The target is an immunity protein 35 domain-containing protein from Nocardia, possibly a single domain of it.

Target sequence: MWSEAADLELLMDRLAAAGVAMLLRVDVERFDAGRPHWTVLLSGPALYPDNTIRVDAHGLGTGITRGLQRLREHDGDWEWLDDWV

Starting antibody Fv, with heavy (HC) and light (LC) chains each numbered sequentially: VH: EVQLQESGPSLVKPSQTLSLTCSVTGDSIEFEFWSWIRKFPGNKLEYMGYINDTGSANYHPSLKSRISITRDTSKNQYYLQLNSVTTEDTATYYCASDNLDVWGAGTTVTVSS VL: DIVLTQSPATLSVTPGDSVSLSCRASQSVNEDLHWYQQKSHESPRLLIKYASERESGIPSRFSGSGSGTDFTLSINSVETEDFGMYFCQQSIKNPRTFGGGTKLEIK

Computed backbone of the complex, before any changes:
Amino acid sequence: MWSEAADLELLMDRLAAAGVAMLLRVDVERFDAGRPHWTVLLSGPALYPDNTIRVDAHGLGTGITRGLQRLREHDGDWEWLDDWV
Amino acid sequence: EVQLQESGPSLVKPSQTLSLTCSVTGDSIEFEFWSWIRKFPGNKLEYMGYINDTGSANYHPSLKSRISITRDTSKNQYYLQLNSVTTEDTATYYCASDNLDVWGAGTTVTVSS
Amino acid sequence: DIVLTQSPATLSVTPGDSVSLSCRASQSVNEDLHWYQQKSHESPRLLIKYASERESGIPSRFSGSGSGTDFTLSINSVETEDFGMYFCQQSIKNPRTFGGGTKLEIK
């Protein structure tokens, strides 16, 4: 059976093929403070160092969606992201 | 608790470089994004740019030829330089966290002969 | 650049009135639209993030709604401490931009 982890792997592989690295992190200090503790960081060659995307959210799925929505508006062929949001 | 404080001159002559420092306490600047914003007379806000977690900066296109945002993680500070200022650069300058949830107190800079 | 147009420019009300402030984007910003308050002699304060998420410590009389291009900040029963400037701001696309502001003032 495929799982949500396998769907995330497919997304991250496709992002990597498009030159985007995705890093997902739980921030313990933010968690302990009740702040948005899921960090989604998009970087890599397609974003050129000065267009890195960071989103902090209370849920991983929300964070990924918000990060991809910002990526969708960058220069490049990002229309395929509509299948993932 | 994260706190930000701007410092620098309150008066700068036209054609000179405006240099401001933001000192950050209560968190390390190394793994976060940090912003500069200014408010003109007449209550207009402009997002000037940000510095990311690798030290690269993104700038408002109208400022790109004369702005620089840099950082020093060992001092937990980040900086604004604005070259070739004119009287139209007179504003209150704010440093702020990336998501603009924490702001410095602001520093008013007047550009005048 | 994404232009955010706020209306009205000035809103004169009596404490206890309920009001709505408008922000319209020149293109879709999804929900990546945020609201700030700035009182005289203070720094801006984040009120609402992502169109409708109230920031911690913000009174429940503040609420936000909208998606895409049309957004509203609502203040239910304005209190005397609410008078000041209100700004919207988008982060969907660089450069990040602010609206021109709405001044909320006592009638």

All structures and effects here are model predictions, untested by experiment.

## Candidate 1: HC D27W

The HC D27W variant, set against the parent (the best design so far), is predicted to be an equivalent binder. In CDR-H1, Asp27 sits near the target's like-charged Glu29, whereas tryptophan lies against Glu29, Arg30, Ala33 and Arg35. Lost packing of HC Asp53 on target Leu41 and HC Ser56 on target Pro49 may offset this. The parent stays.

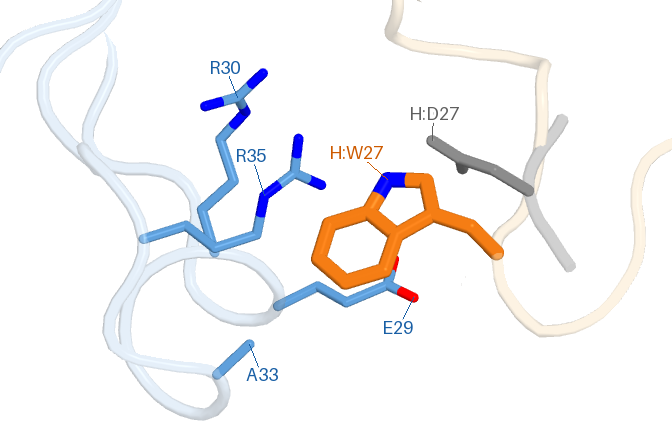
HC D27W beside target Glu29, Arg30, Ala33 and Arg35, with the old side chain gray, the new one orange and the target blue. In every panel, a dashed line is a polar contact in that particular model; a bond that most other predictions lack is treated as absent in the text.

## Candidate 2: LC I92L

The LC I92L variant probably binds about as strongly, going by the model. Both isomers rest this CDR-L3 position against the target's helical Gln69, Arg70 and Glu73, so branching seems to matter little. Ile92 stays.

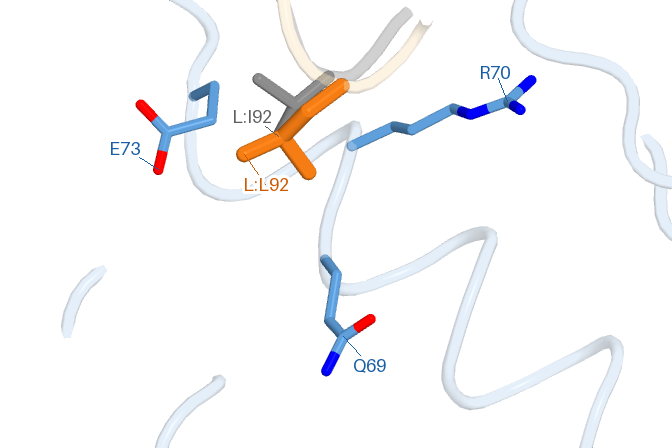
LC I92L with target Gln69, Arg70 and Glu73.

## Candidate 3: HC F33W/A57E, LC D32E

The binder bearing HC F33W/A57E and LC D32E is predicted to engage less tightly than the parent. In CDR-H1, Phe33 covers target Leu41, Thr52, Ile53 and Arg54. The bulkier tryptophan misses Leu41, and HC Asn52 loses its hydrogen bond to target Thr52. HC position 57 still only grazes target Asp50, while LC Glu32 keeps the salt bridge to target Arg70. The causes cannot be separated, and all three are dropped.

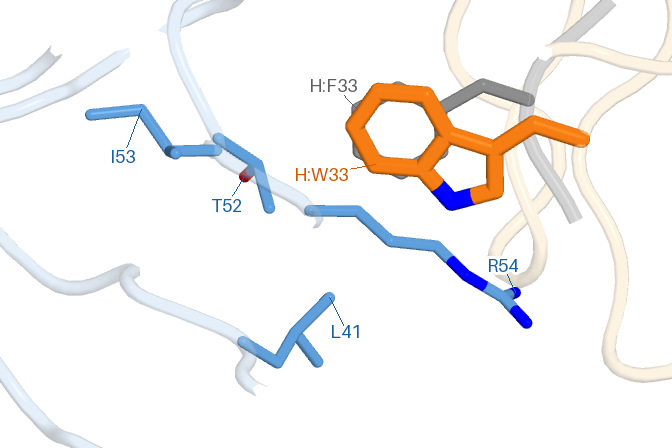
HC F33W with target Leu41, Thr52, Ile53 and Arg54.

## Candidate 4: LC Y50Q

The LC Y50Q variant's predicted affinity decreases sharply, and the model cannot place it reliably. Tyr50, in CDR-L2, lies against target Arg66 and hydrogen-bonds to Arg70. Glutamine can hydrogen-bond too, but presumably lacks the reach and flat surface that suit these arginines. Tyr50 stays.

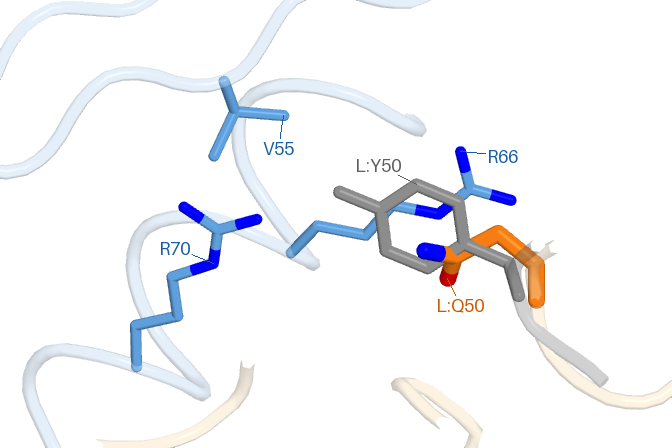
LC Y50Q with target Val55, Arg66 and Arg70.

## Candidate 5: HC D101E, LC N30K/K93N

Under HC D101E and LC N30K/K93N, predicted binding is far worse, with no trustworthy pose. In the parent, HC Asp101 pairs with target Arg35, LC Asn30 meets target Gln69, and LC Lys93 brushes target Glu73. A longer acid or a relocated positive charge could be responsible. None is kept.

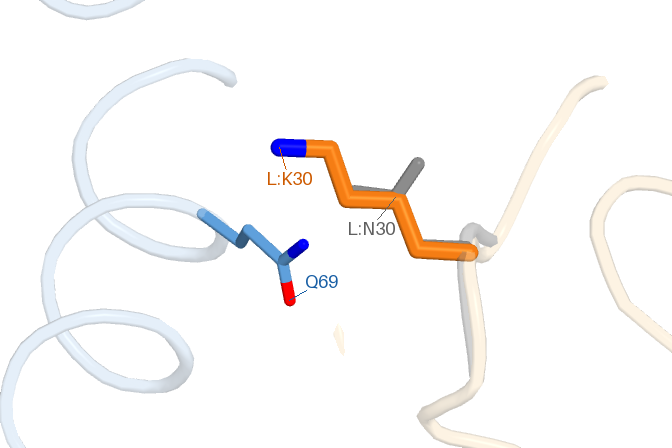
LC N30K overlaid on the parent's pose, with target Gln69.

## Candidate 6: HC F31N

Where HC F31N is made, predicted affinity climbs. This CDR-H1 position hydrogen-bonds to target Arg54 through the backbone both before and after. Neighboring HC Glu32 moves away from the target's like-charged Asp27 and Asp56, but also loses its salt bridge to Arg54, so the contacts do not clearly explain the gain. This becomes the parent.

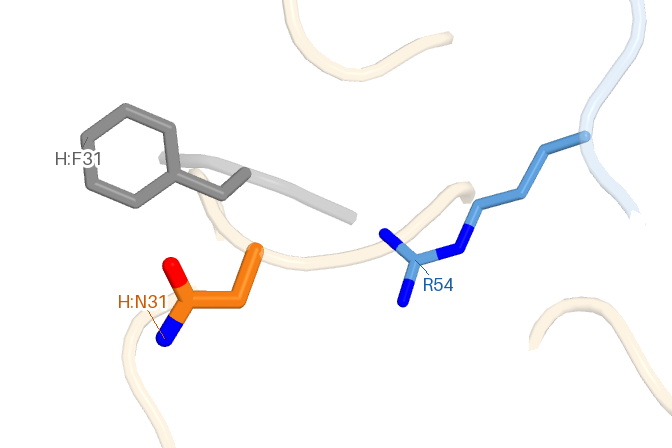
HC F31N with target Arg54.

## Candidate 7: HC N31F/F33W, LC I92Y

The HC N31F/F33W, LC I92Y variant is predicted to be a much weaker binder than the parent, and its placement is uncertain. It undoes the last gain and enlarges the side chains facing the target's Arg54 strand and Arg70 helix. Crowding is plausible but unproven, and the set is discarded.

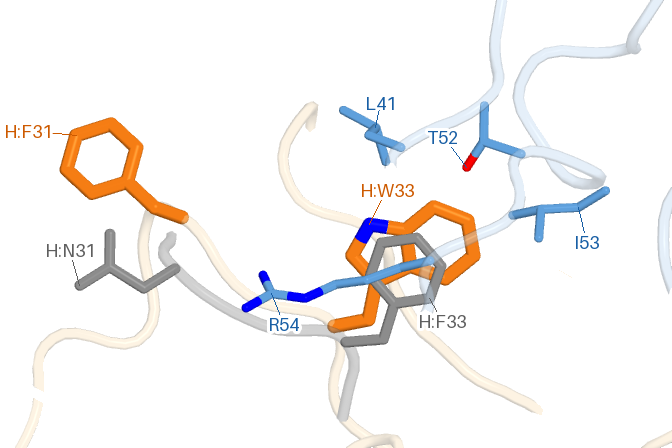
HC N31F/F33W overlaid on the parent's pose, with target Leu41, Thr52, Ile53 and Arg54.

## Candidate 8: HC N52L, LC K49I/Y50M

The HC N52L, LC K49I/Y50M variant probably binds far less strongly, and the model finds no convincing pose. Leucine cannot supply the hydrogen bonds from CDR-H2 Asn52 to target Thr52 and the Pro49 backbone, nor methionine the one from LC Tyr50 to target Arg70. Framework LC Lys49 only skims target Pro36, so the other two are likelier causes. The parent stands.

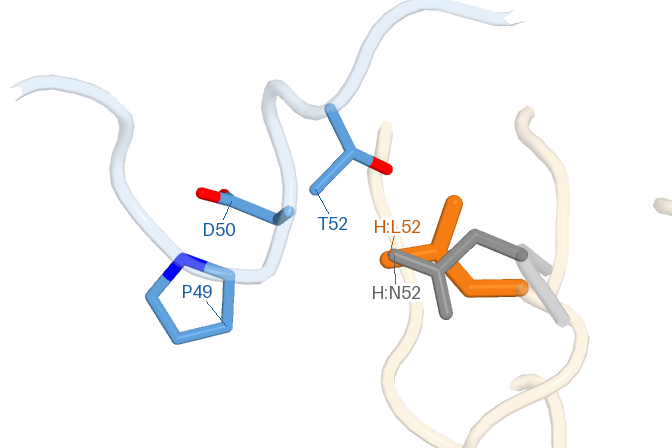
HC N52L overlaid on the parent's pose, with target Pro49, Asp50 and Thr52.

## Candidate 9: HC F33I

The binder bearing HC F33I is expected to engage less tightly than the parent. Isoleucine keeps Arg54 but loses target Leu41, Thr52 and Ile53, and CDR-H2 hydrogen bonds to target Asn51 and Thr52 disappear. Hydrophobicity alone seems insufficient without the ring's shape. Phe33 stays.

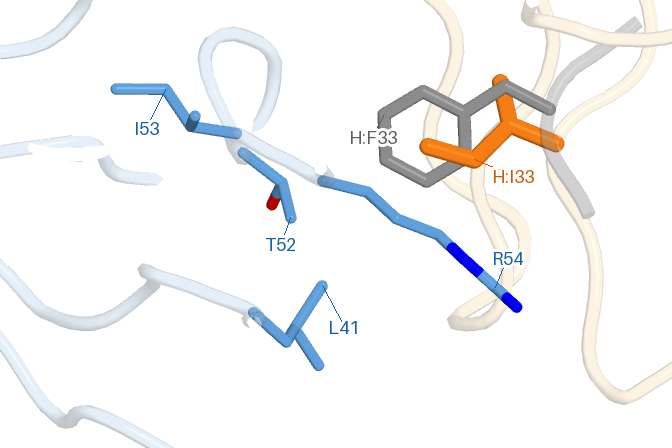
HC F33I with target Leu41, Thr52, Ile53 and Arg54.

## Candidate 10: HC N31T/F33I, LC Y50F

With HC N31T/F33I and LC Y50F, predicted affinity decreases. Thr31 retains the backbone bond to target Arg54, while Ile33 again misses target Leu41 and Ile53. LC Phe50 still rests on target Arg66 but has no hydroxyl for Arg70. Since F33I is unfavorable alone, the hydroxyl's worth is unresolved. Nothing carries forward.

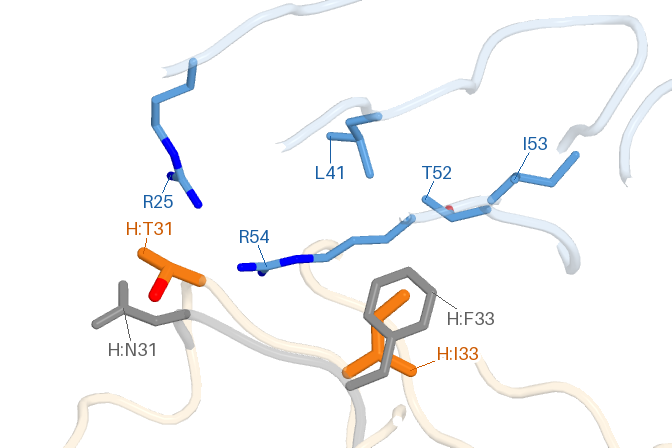
HC N31T/F33I with target Arg25, Leu41, Thr52, Ile53 and Arg54.

## Candidate 11: HC N31R/D53T/D101G

Under HC N31R/D53T/D101G, modelled binding is worse. Arg31 gains a salt bridge to target Asp27 and a backbone bond to Arg25, but brings its charge near that same arginine. Position 53 remains marginal at target Leu41. In CDR-H3, Gly101 forfeits the salt bridge to target Arg35, a plausible cost. The parent stays.

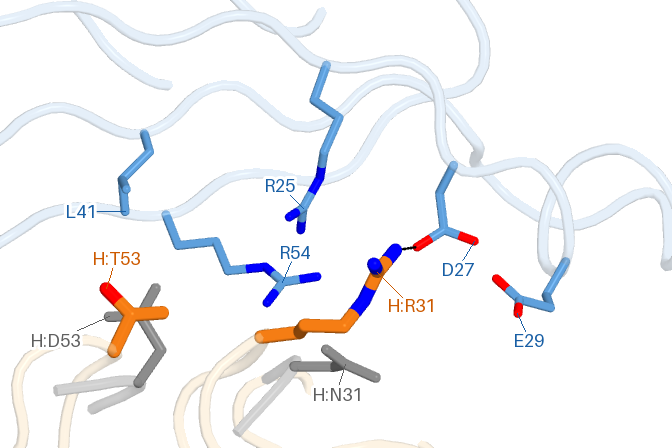
HC N31R/D53T with target Arg25, Asp27, Glu29, Leu41 and Arg54.

## Candidate 12: HC F33V/N58G, LC D32F

Where HC F33V/N58G and LC D32F are made, predicted affinity falls steeply, leaving no dependable pose. The substitutions remove the HC Phe33 ring, the HC Asn58 side chain that bonds to the target's Asp50–Asn51 loop, and the LC Asp32 charge that pairs with target Arg70. Any could matter, and all are dropped.

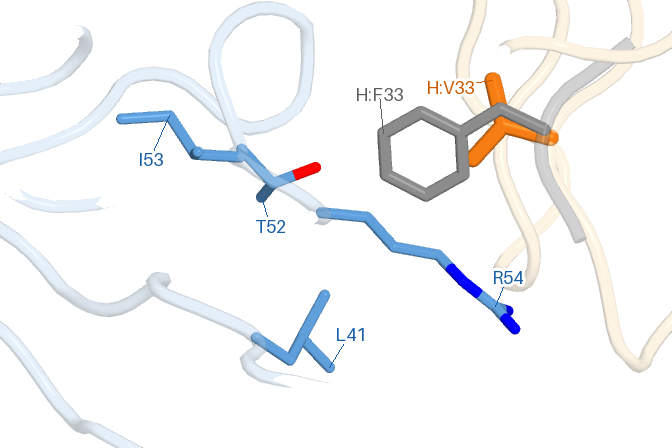
HC F33V overlaid on the parent's pose, with target Leu41, Thr52, Ile53 and Arg54.

## Candidate 13: LC D32G/Y50W/S91M

The LC D32G/Y50W/S91M variant, set against the parent, is a far weaker predicted binder and cannot be docked with confidence. All three original residues hold target Arg70: Asp32 by charge, Tyr50 by a hydrogen bond and Ser91 through a backbone bond. Removing the acid while enlarging the other two likely disrupts this cradle. The parent stands.

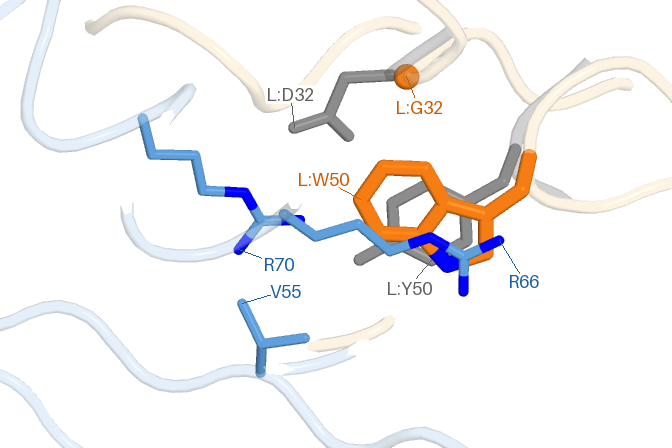
LC D32G/Y50W overlaid on the parent's pose, with target Val55, Arg66 and Arg70.

## Candidate 14: HC N99D

The HC N99D variant probably binds as strongly as the parent, by this prediction. In CDR-H3, Asn99 hardly reaches target Arg30 and Asp56. Aspartate forms a salt bridge with the first but sits near the like charge of the second, and the effects may cancel. It is not adopted.

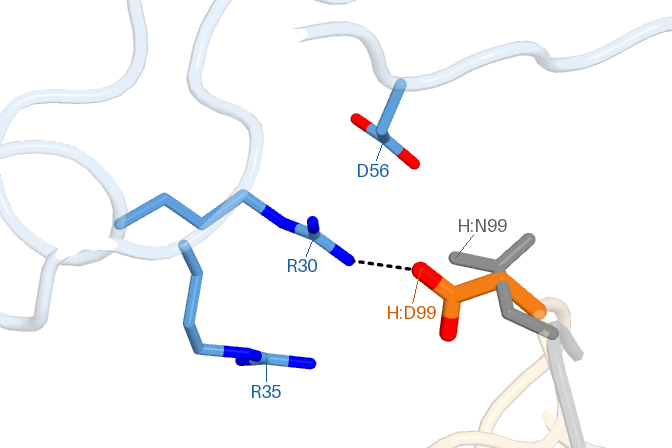
HC N99D with target Arg30, Arg35 and Asp56.

## Candidate 15: LC D32E

The binder bearing LC D32E is predicted to engage less tightly than the parent. This CDR-L1 acid keeps its salt bridge to target Arg70 and adds packing, but LC Asn30 loses target Gln69. The extra methylene may nudge the loop out of place. Asp32 stays.

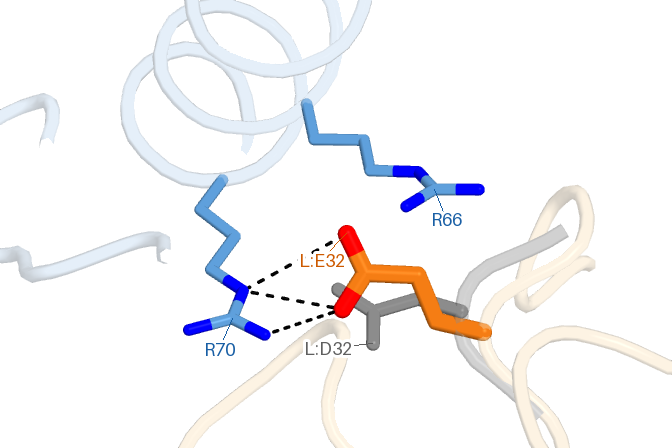
LC D32E with target Arg66 and Arg70.

## Candidate 16: HC D27W/N99D, LC I92L

With HC D27W/N99D and LC I92L, predicted affinity increases. HC Trp27 again replaces a repulsion with packing on target Glu29, Arg30, Ala33 and Arg35. HC Asp99 now bridges both Arg30 and Arg35, though still near target Asp56, and LC Leu92 keeps the same contacts. Each was about neutral alone, so small gains may add up, or Trp27 and Asp99 may cooperate around their shared arginines. This becomes the parent.

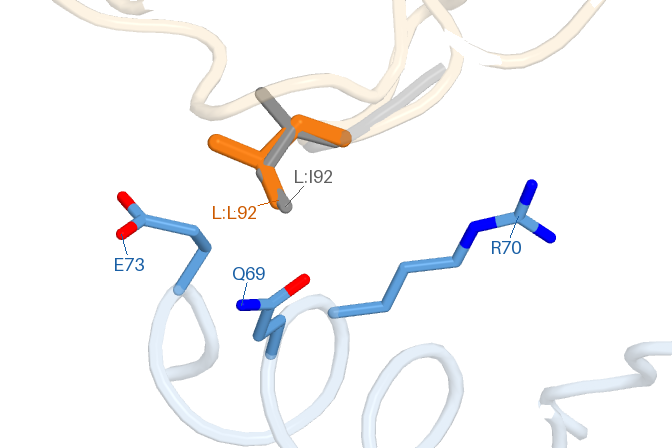
LC I92L with target Gln69, Arg70 and Glu73.

## Candidate 17: HC Y50A/D53Q/V102I

Under HC Y50A/D53Q/V102I, predicted binding is better. Ala50, in CDR-H2, gives up tyrosine's hydrogen bond to the target Thr52 backbone, and HC Asn58 loses its bond to the target Asp50 backbone. Positions 53 and 102 remain peripheral to target Leu41 and Arg35, respectively. These contacts do not explain the gain, and no single substitution can be credited. All three are kept.

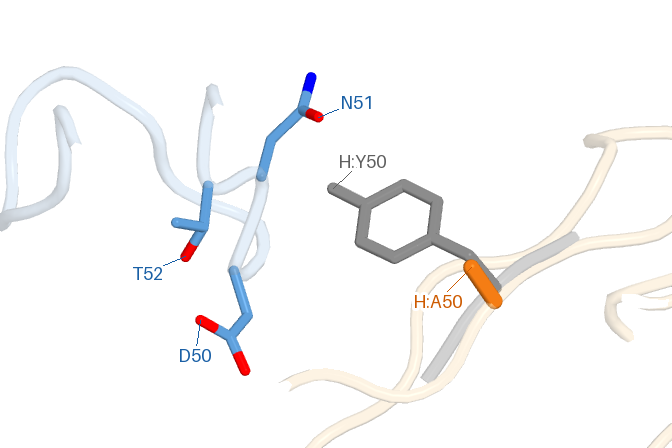
HC Y50A with target Asp50, Asn51 and Thr52.

## What the target wants

The best design carries HC D27W/F31N/Y50A/D53Q/N99D/V102I and LC I92L. It has a confidently modelled interface and is predicted to bind far better than the start.

Final sequence: VH: EVQLQESGPSLVKPSQTLSLTCSVTGWSIENEFWSWIRKFPGNKLEYMGAINQTGSANYHPSLKSRISITRDTSKNQYYLQLNSVTTEDTATYYCASDDLDIWGAGTTVTVSS VL: DIVLTQSPATLSVTPGDSVSLSCRASQSVNEDLHWYQQKSHESPRLLIKYASERESGIPSRFSGSGSGTDFTLSINSVETEDFGMYFCQQSLKNPRTFGGGTKLEIK

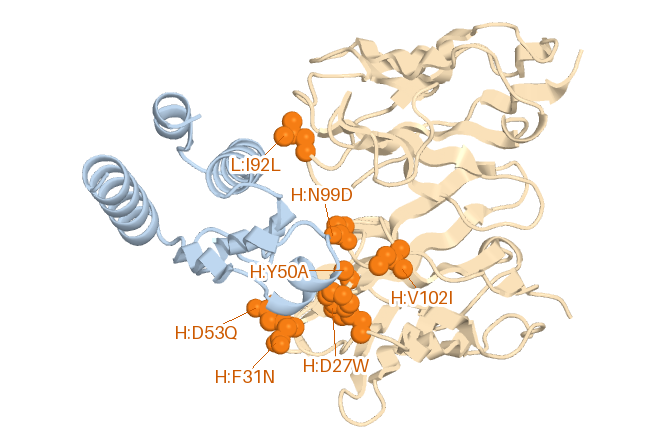
The final complex, with the target pale blue, the binder pale orange and changed side chains as orange spheres.

The predictions favor meeting the target's arginines with well-placed acids and aromatic rings. Target Arg66 and Arg70 suit LC Asp32, Tyr50 and Glu53, supported by the Ser91 backbone and leucine or isoleucine at 92. Target Arg30 and Arg35 suit HC Asp99 and Asp101 alongside Trp27, with HC Glu32 bridging Arg30 and Arg54. The patch around target Leu41, Thr52 and Arg54 favors phenylalanine at HC 33, with asparagine preferred over phenylalanine at HC 31.

The model disfavors lengthening LC Asp32 or swapping HC Phe33 for isoleucine, and every candidate that replaces LC Tyr50, HC Phe33 or HC Asp101 fares worse, though most carry other substitutions too. Added acids also call for care near the target's own Asp27, Glu29 and Asp56.